# Substitutions in a nanobody against RlmB

The target was the 23S rRNA (guanosine(2251)-2'-O)-methyltransferase RlmB from a Eubacteriaceae bacterium.

Target sequence: MEFLHIEGKRAVEEAIKAGAKINYIMLADGLHLGNIVALAKEHRIRTKMVSRTKMDYTSKTKKHQGVIAVLSAFDYSDIDDMLDKAKTNNEKPFLIIADQITDPHNLGAIIRSAECFGAHGLILPKNRSAEVNETVYRSSSGAASRVKIARVTNLTNEISRLKQKGFWIIGADMEGSSLEETDFDLPLALVLGAEGSGISRLVKEKCDFITGIPLKGHVTSLNVSVAAGILFYKISQSRR

Starting nanobody, numbered sequentially along the chain: EVQLVESGGGLVQAGGSLRLSCVASGITLGDGQEAWYRQPPGNERDWVATIYKDNTRYADSVKGRFTVSRDNAKNTLYLQMNSLEPEDTATYYCWDYDYDIWGQGTLVTVSS

Co-folded model of the target and the binder:
């Protein structure tokens, strides 16, 4: 059985509040963690006091702040759960497809922005993608517990299925049409690609439109999580 | 009451053409999303074509032969089907995304 750690006070607090399946919480001796203890008791989560030395040895991020929550594997969602969420909220679906996003800091930031701007879910390929791990949880400020995240074997097959369900697929690429000219008020899957190489060729061929953020400077690309934030904001403003 | 009503189906020889119509009542099609699906005898319903605003998409099996269009003055969705083959034999349905409603279907039979 594979275990996931969530590390840090805020990330653990958000995981508890979001109802994450926490097996137990490790707490460092000699720290005032009363808020975490109270939250854990309220949610019937077992706590375990450990020495700071053992905490440091156990930590995967080395930024634990005296608190580590131990979970089973991350609980990935089905894409149908995302569609159900949109329908329940009476909203046009807004999904994100992360093509070759391998840096957990970028994935965590994308997840955080997705939660902030009301995306209904995030789709990752099983290969050549970051997994939702401790670093992703921390980088997302716990948003990984709130956003529906699915893993799929083949992005192009999933894109074809989404199209049949009325989705329009928009790829983010620096050479795309300006985001100001792109119509985002539709059932939408936004594709984000790797820095430098962009969206893989086969996935890009399946996109209905390609959109980009016009840049004025000499640097020719944005960090992918920054680009995602700008695009998610524009999408949220464009929808009824 | 909200309805979609298909018409224009019938028997046609291979290589021939038909134009299907889907008249909407109780809703305005406007720039909305509509699609055509078909159900061949004994099989599941398959997607055929989608229109949304000025954008169209087609299943690989019908690309270049079928054209979806809309006449907002008549509140009607069309499917122009050319170069018909026996494999195109099916009941054709129109579907509206926003209301998630289907027409009752119109049968197209393509004889060899």
């Amino acid at each position: 059985m594979e275990f996931l750690h969530i590390e840090g006070k805020r990330a653990v607090e958000e995981a508890i509040k979001a109802g994450a399946k926490i097996n137990y919480i490790m707490l460092a001796d000699g720290l005032h963690l009363g808020n975490i203890v109270a939250l854990a008791k309220e949610h019937r989560i077992r706590t375990k006091m450990v020495s700071r030395t053992k905490m440091d040895y156990t930590s995967k991020t080395k930024k634990h702040q005296g608190v580590i929550a131990v979970l089973s594997a991350f609980d990935y969602s089905d894409i149908d759960d995302m569609l159900d969420k949109a329908k329940t909220n009476n909203e046009k679906p807004f999904l994100i497809i992360a093509d070759q996003i391998t840096d957990p800091h970028n994935l965590g930031a994308i997840i955080r922005s997705a939660e902030c701007f009301g995306a209904h879910g995030l789709i990752l390929p099983k290969n050549r993608s970051a997994e939702v791990n401790e670093t992703v949880y921390r980088s997302s400020s716990g948003a990984a517990s709130r956003v529906k995240i699915a893993r799929v074997t083949n992005l192009t097959n999933e894109i074809s299925r989404l199209k049949q369900k009325g989705f329009w697929i928009i790829g983010a690429d620096m050479e795309g049409s300006s985001l100001e000219e792109t119509d985002f008020d539709l059932p939408l899957a936004l594709v984000l690609g790797a820095e430098g190489s962009g969206i893989s060729r086969l996935v890009k061929e399946k996109c209905d439109f390609i959109t980009g953020i016009p840049l004025k400077g000499h640097v020719t690309s944005l960090n992918v999580s920054v680009a995602a934030g700008i695009l998610f904001y524009k999408i949220s403003q464009s929808r009824r | 009451e909200v309805q979609l009503v298909e018409s224009g189906g019938g028997l046609v020889q291979a290589g021939g053409s038909l134009r299907l119509s889907c008249v909407a009542s109780g809703i305005t099609l406007g720039d909305g999303q509509e699609a055509w699906y078909r159900q061949p005898p004994g099989n599941e319903r398959d997607w055929v074509a989608t229109i949304y605003k000025d954008n169209t998409r087609y299943a690989d099996s019908v690309k270049g032969r079928f054209t979806v269009s809309r006449d907002n003055a008549k509140n009607t969705l069309y499917l122009q089907m050319n170069s018909l083959e026996p494999e195109d034999t099916a009941t054709y349905y129109c579907w509206d995304y926003d209301y998630d409603i289907w027409g009752q279907g119109t049968l197209v039979t393509v004889s060899s």

All structures and binding changes described here were predicted by computation, not observed in experiments.

## Trial 1: Tyr52 to His and Arg57 to Tyr

Introducing Tyr52 to His and Arg57 to Tyr in the binder's CDR2 loop was predicted to lower binding greatly. Tyr52 had rested against target Trp168 and Leu186, while Arg57 had formed a salt bridge with target Asp208 and hydrogen bonds to the target backbone. The variant could not be placed reliably, and neither substitution could be blamed alone. The starting design remained the baseline.

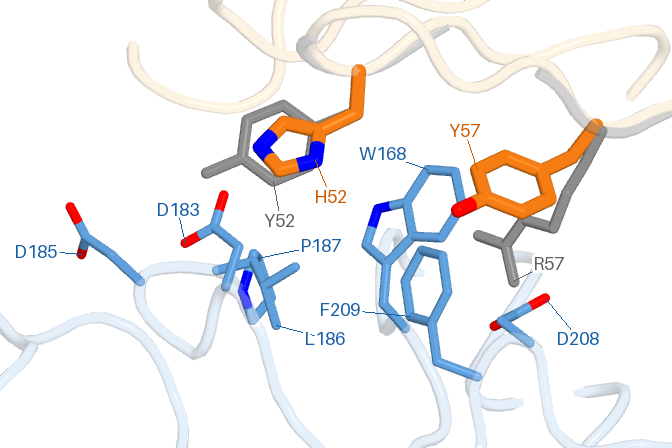
Tyr52 to His and Arg57 to Tyr overlaid on the baseline pose, with old side chains gray, new ones orange and target residues, including Trp168, Leu186 and Asp208, blue. Only one of the repeated predictions is pictured each time, with dashes for its possible hydrogen bonds; the text follows the consensus of the predictions, so the two can differ.

## Trial 2: Tyr52 to Trp

With Tyr52 to Trp, predicted binding stayed about level. The larger ring still met target Trp168 and Leu186 and reached Asp183, but lost a hydrogen bond to the Asp185 backbone. Binder Thr50 also came against target Trp168. These gains and losses may have cancelled, and the baseline was kept.

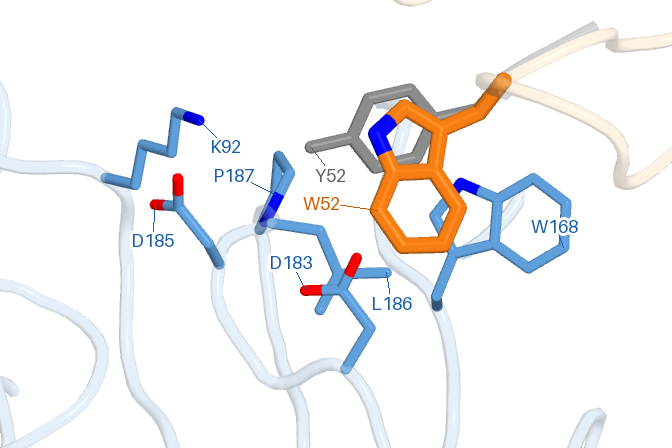
Tyr52 to Trp beside target Trp168, Asp183, Asp185 and Leu186.

## Trial 3: Gln33 to Arg and Arg57 to Met

Gln33 to Arg with Arg57 to Met was flagged for a large predicted affinity loss. Gln33, in CDR1, had hydrogen-bonded to target Trp168 and the Gly166 backbone. Arginine might have fitted that site poorly, and methionine could not form a salt bridge, but no dependable complex emerged to test either idea. Both were discarded.

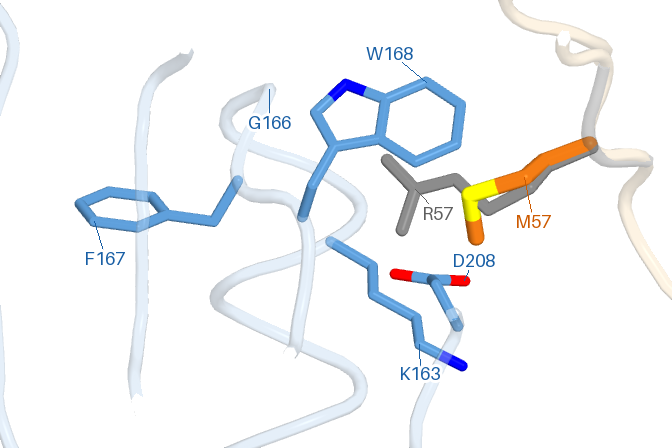
Arg57 to Met overlaid on the baseline pose, near target Lys163, Trp168 and Asp208.

## Trial 4: Gln33 to Trp

Introducing Gln33 to Trp was expected to weaken binding sharply. The binder's placement became uncertain, perhaps because a bulky, rigid ring could not reproduce the glutamine amide's hydrogen bonds. Gln33 was retained.

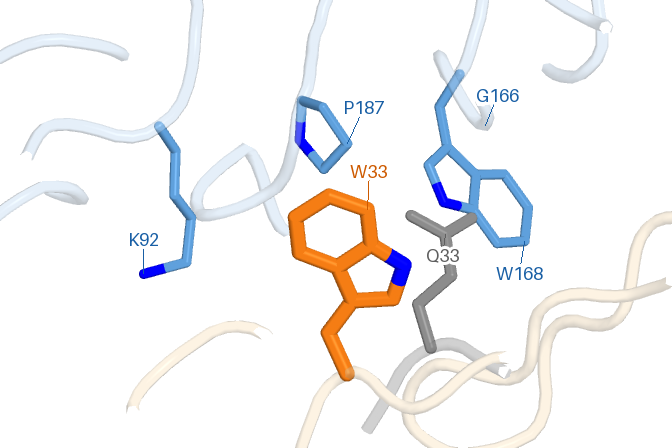
Gln33 to Trp beside target Gly166, Trp168 and Pro187.

## Trial 5: Lys53 to Phe and Arg57 to Ile

With Lys53 to Phe and Arg57 to Ile, computed binding fell steeply. These CDR2 residues had formed salt bridges with target Asp183 and Asp208, respectively. Removing both positive charges plausibly left those acids without partners, although the variant gave no trustworthy structure. The baseline stood.

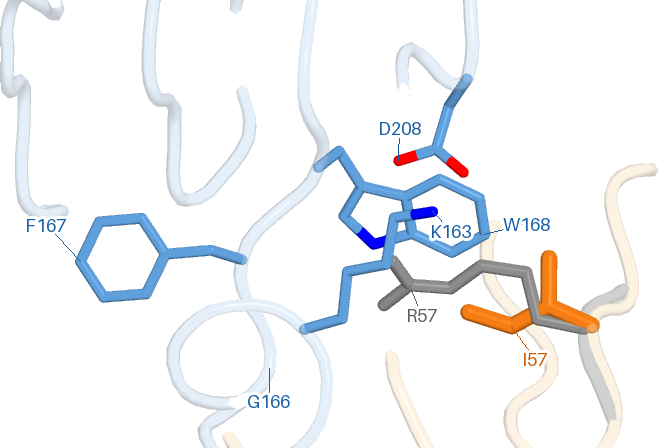
Arg57 to Ile overlaid on the baseline pose, near target Trp168 and Asp208.

## Trial 6: Gln33 to Arg and Arg57 to Tyr

For Gln33 to Arg with Arg57 to Tyr, the prediction signalled a large loss of affinity. As in trial 3, two residues that hydrogen-bonded to the target backbone were replaced together, and no clear binding arrangement remained. Their separate effects were unresolved, and neither substitution was kept.

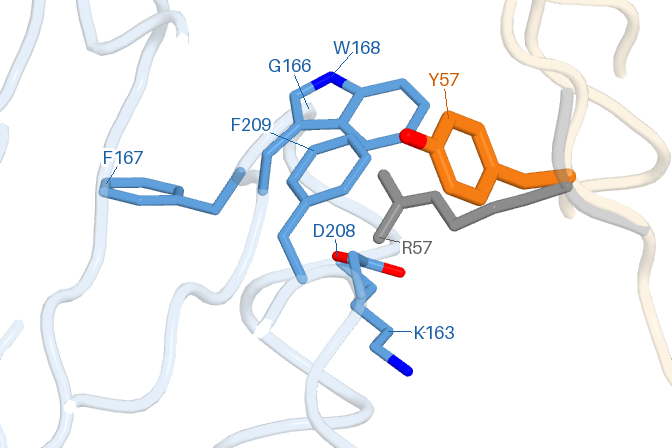
Arg57 to Tyr overlaid on the baseline pose, near target Trp168, Asp208 and Phe209.

## Trial 7: Arg57 to Lys

Introducing Arg57 to Lys was predicted to raise binding. Lysine preserved the salt bridge to target Asp208, the hydrogen bond to the Phe167 backbone and the packing against Trp168. It gave up arginine's contacts with target Lys163, which included a backbone hydrogen bond but also a close approach of two positive charges. Relief of that repulsion may have helped.

Elsewhere, binder Trp47 gained a backbone hydrogen bond to target Gln164 and binder Thr50 met target Trp168, while binder Gln33 lost its packing against target Gly166. This variant became the baseline.

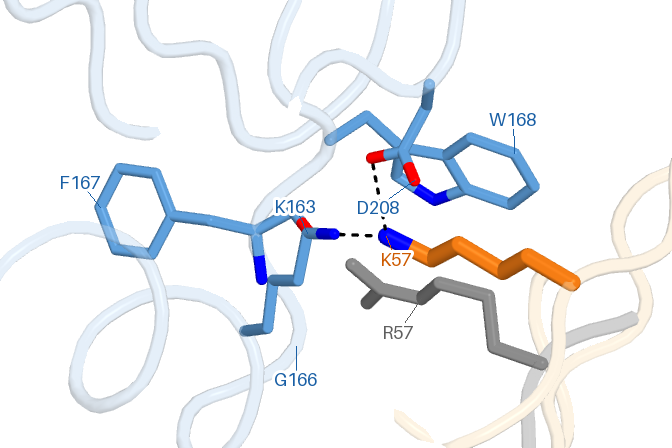
Arg57 to Lys beside target Lys163, Phe167, Trp168 and Asp208.

## Trial 8: Gln33 to Lys and Lys57 to Arg

With Gln33 to Lys and Lys57 to Arg, modelled binding dropped far below the baseline. No reliable complex was found. Because the variant differed from the starting design only at position 33, Lys33 was the likely cause of the lost pose, perhaps because it could not replace the amide's hydrogen bonds. The baseline kept Gln33 and Lys57.

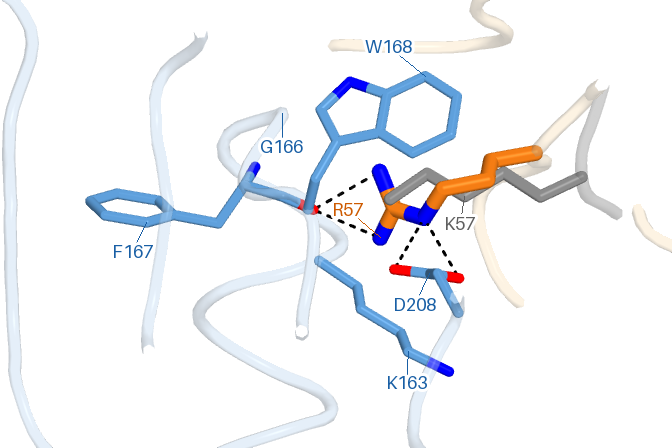
Lys57 to Arg beside target Lys163, Trp168 and Asp208.

## Trial 9: Lys57 to Met and Tyr97 to Trp

Lys57 to Met with Tyr97 to Trp was flagged for a predicted affinity loss. Methionine touched target Lys163 and Trp168 but lost the Asp208 salt bridge and the Phe167 hydrogen bond. In CDR3, Trp97 kept contact with target Pro187 and added Pro93. Binder Trp47 reached target Lys163 but lost its hydrogen bond to Gln164, and binder Trp95 left target Gly166. The added packing apparently did not repay these losses, and the pair was dropped.

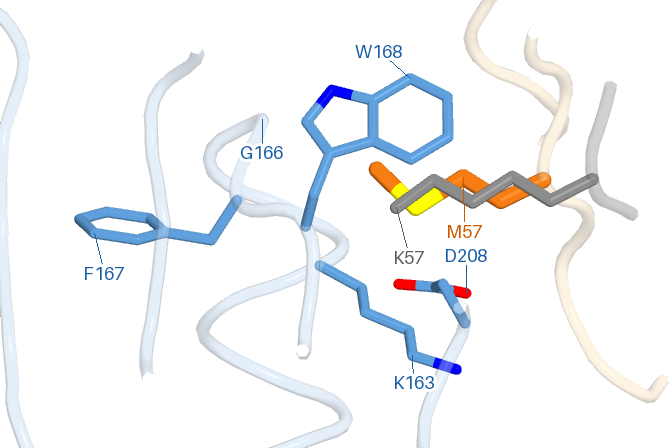
Lys57 to Met beside target Lys163, Phe167, Trp168 and Asp208.

## Trial 10: Asn55 to Glu

Introducing Asn55 to Glu in CDR2 was predicted to reduce binding severely. Both residues lay against target Trp168 and Phe209, so the contacts did not explain the result. A negative charge may have been unwelcome at a site containing target Asp183 and Asp208. The baseline was unchanged.

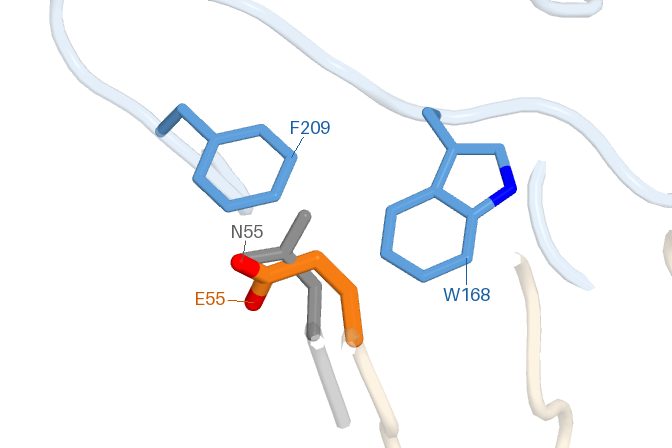
Asn55 to Glu beside target Trp168 and Phe209.

## Trial 11: Gln33 to Met

With Gln33 to Met, predicted binding went down sharply, and the binder had no well-defined placement. Methionine is close to glutamine in size but lacks its amide, which suggested that hydrogen bonding to target Gly166 and Trp168 mattered beyond simply filling the space. Gln33 stayed.

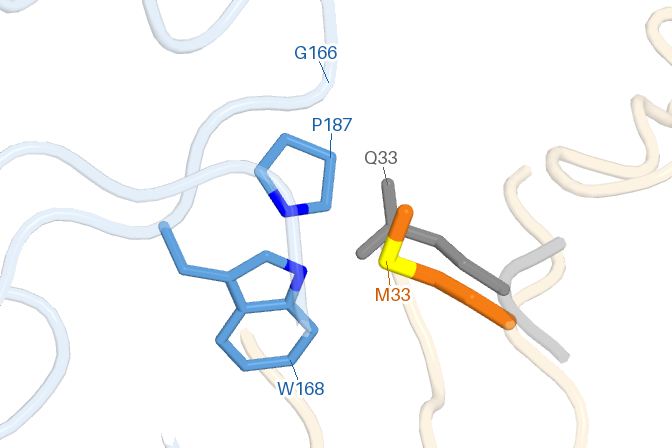
Gln33 to Met beside target Gly166, Trp168 and Pro187.

## Trial 12: Tyr52 to Phe and Asn55 to Tyr

For Tyr52 to Phe with Asn55 to Tyr, the prediction signalled an affinity gain. Phe52 lost the hydrogen bond to the target Asp185 backbone but lay against Trp168, Asp183 and Leu186. Tyr55 kept asparagine's partners, target Trp168 and Phe209, and its ring may have suited those aromatic neighbours better. Neither substitution was tested alone, and both entered the baseline.

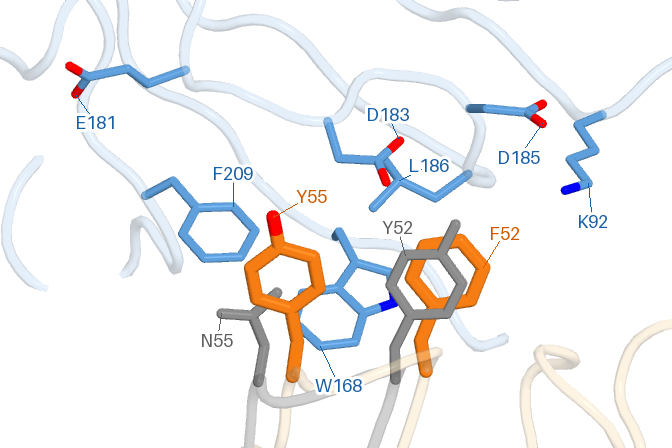
Tyr52 to Phe and Asn55 to Tyr beside target Trp168, Asp183, Leu186 and Phe209.

## Trial 13: Phe52 to Leu

Introducing Phe52 to Leu was expected to strengthen binding. Leucine kept the hydrophobic contacts with target Trp168 and Leu186 but no longer touched Asp183, which now hydrogen-bonded to binder Tyr55. Binder Asp46 gained a hydrogen bond to target Gln164 and binder Tyr97 met target Gly166, although binder Gln33 lost packing against target Trp168. The smaller side chain may have let the surrounding interface settle more favorably. Leu52 was carried forward.

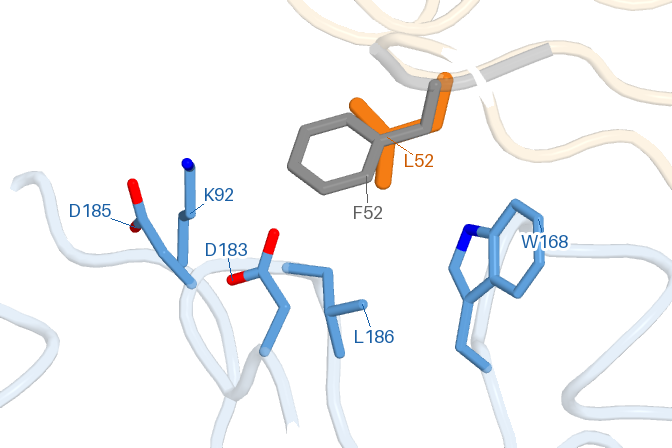
Phe52 to Leu beside target Trp168, Asp183 and Leu186.

## Trial 14: Thr50 to Glu and Lys57 to Ile

With Thr50 to Glu and Lys57 to Ile, both in CDR2, computed binding fell greatly. The pair put an acid where threonine had touched target Trp168 and removed the charge paired with target Asp208. Either could have hurt, and the modelled complex was too uncertain to interpret. Neither was adopted.

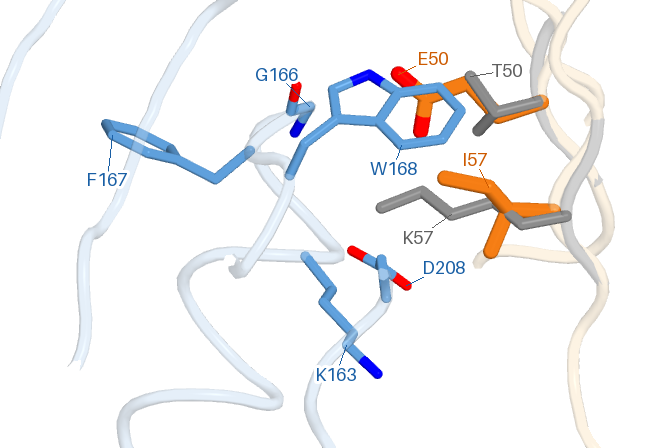
Thr50 to Glu and Lys57 to Ile overlaid on the baseline pose, near target Trp168 and Asp208.

## The final design and what the target favored

The best design came from trial 13 and combined Tyr52 to Leu, Asn55 to Tyr and Arg57 to Lys. It was predicted to bind far better than the start, with a confidently modelled interface.

Final sequence: EVQLVESGGGLVQAGGSLRLSCVASGITLGDGQEAWYRQPPGNERDWVATILKDYTKYADSVKGRFTVSRDNAKNTLYLQMNSLEPEDTATYYCWDYDYDIWGQGTLVTVSS

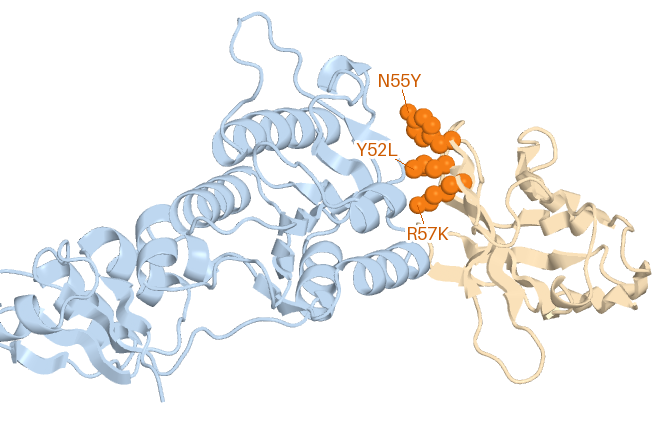
The final complex, with the target pale blue, the binder pale orange and side chains that differ from the start as orange spheres.

The predictions favored a binder that surrounded target Trp168 with Gln33, Thr50, Leu52, Tyr55 and Lys57. They preferred a hydrogen-bonding amide at position 33, a modest hydrophobic side chain at 52 and, less certainly, an aromatic ring at 55. Positive charges met the target's acids: Lys53 paired with Asp183 and Asp185, and Lys57, preferred over arginine, paired with Asp208. Binder framework residues Tyr37, Asp46 and Trp47 held target Gln164, while CDR3 residues Trp95 and Tyr97 together covered target Gly166 and Pro187, though none of these five was tested alone.

The changes to avoid, by these predictions, were replacing Gln33, placing glutamate at 55 and removing the positive charge at 57. That charge was only ever removed alongside another substitution, but every such variant fared worse.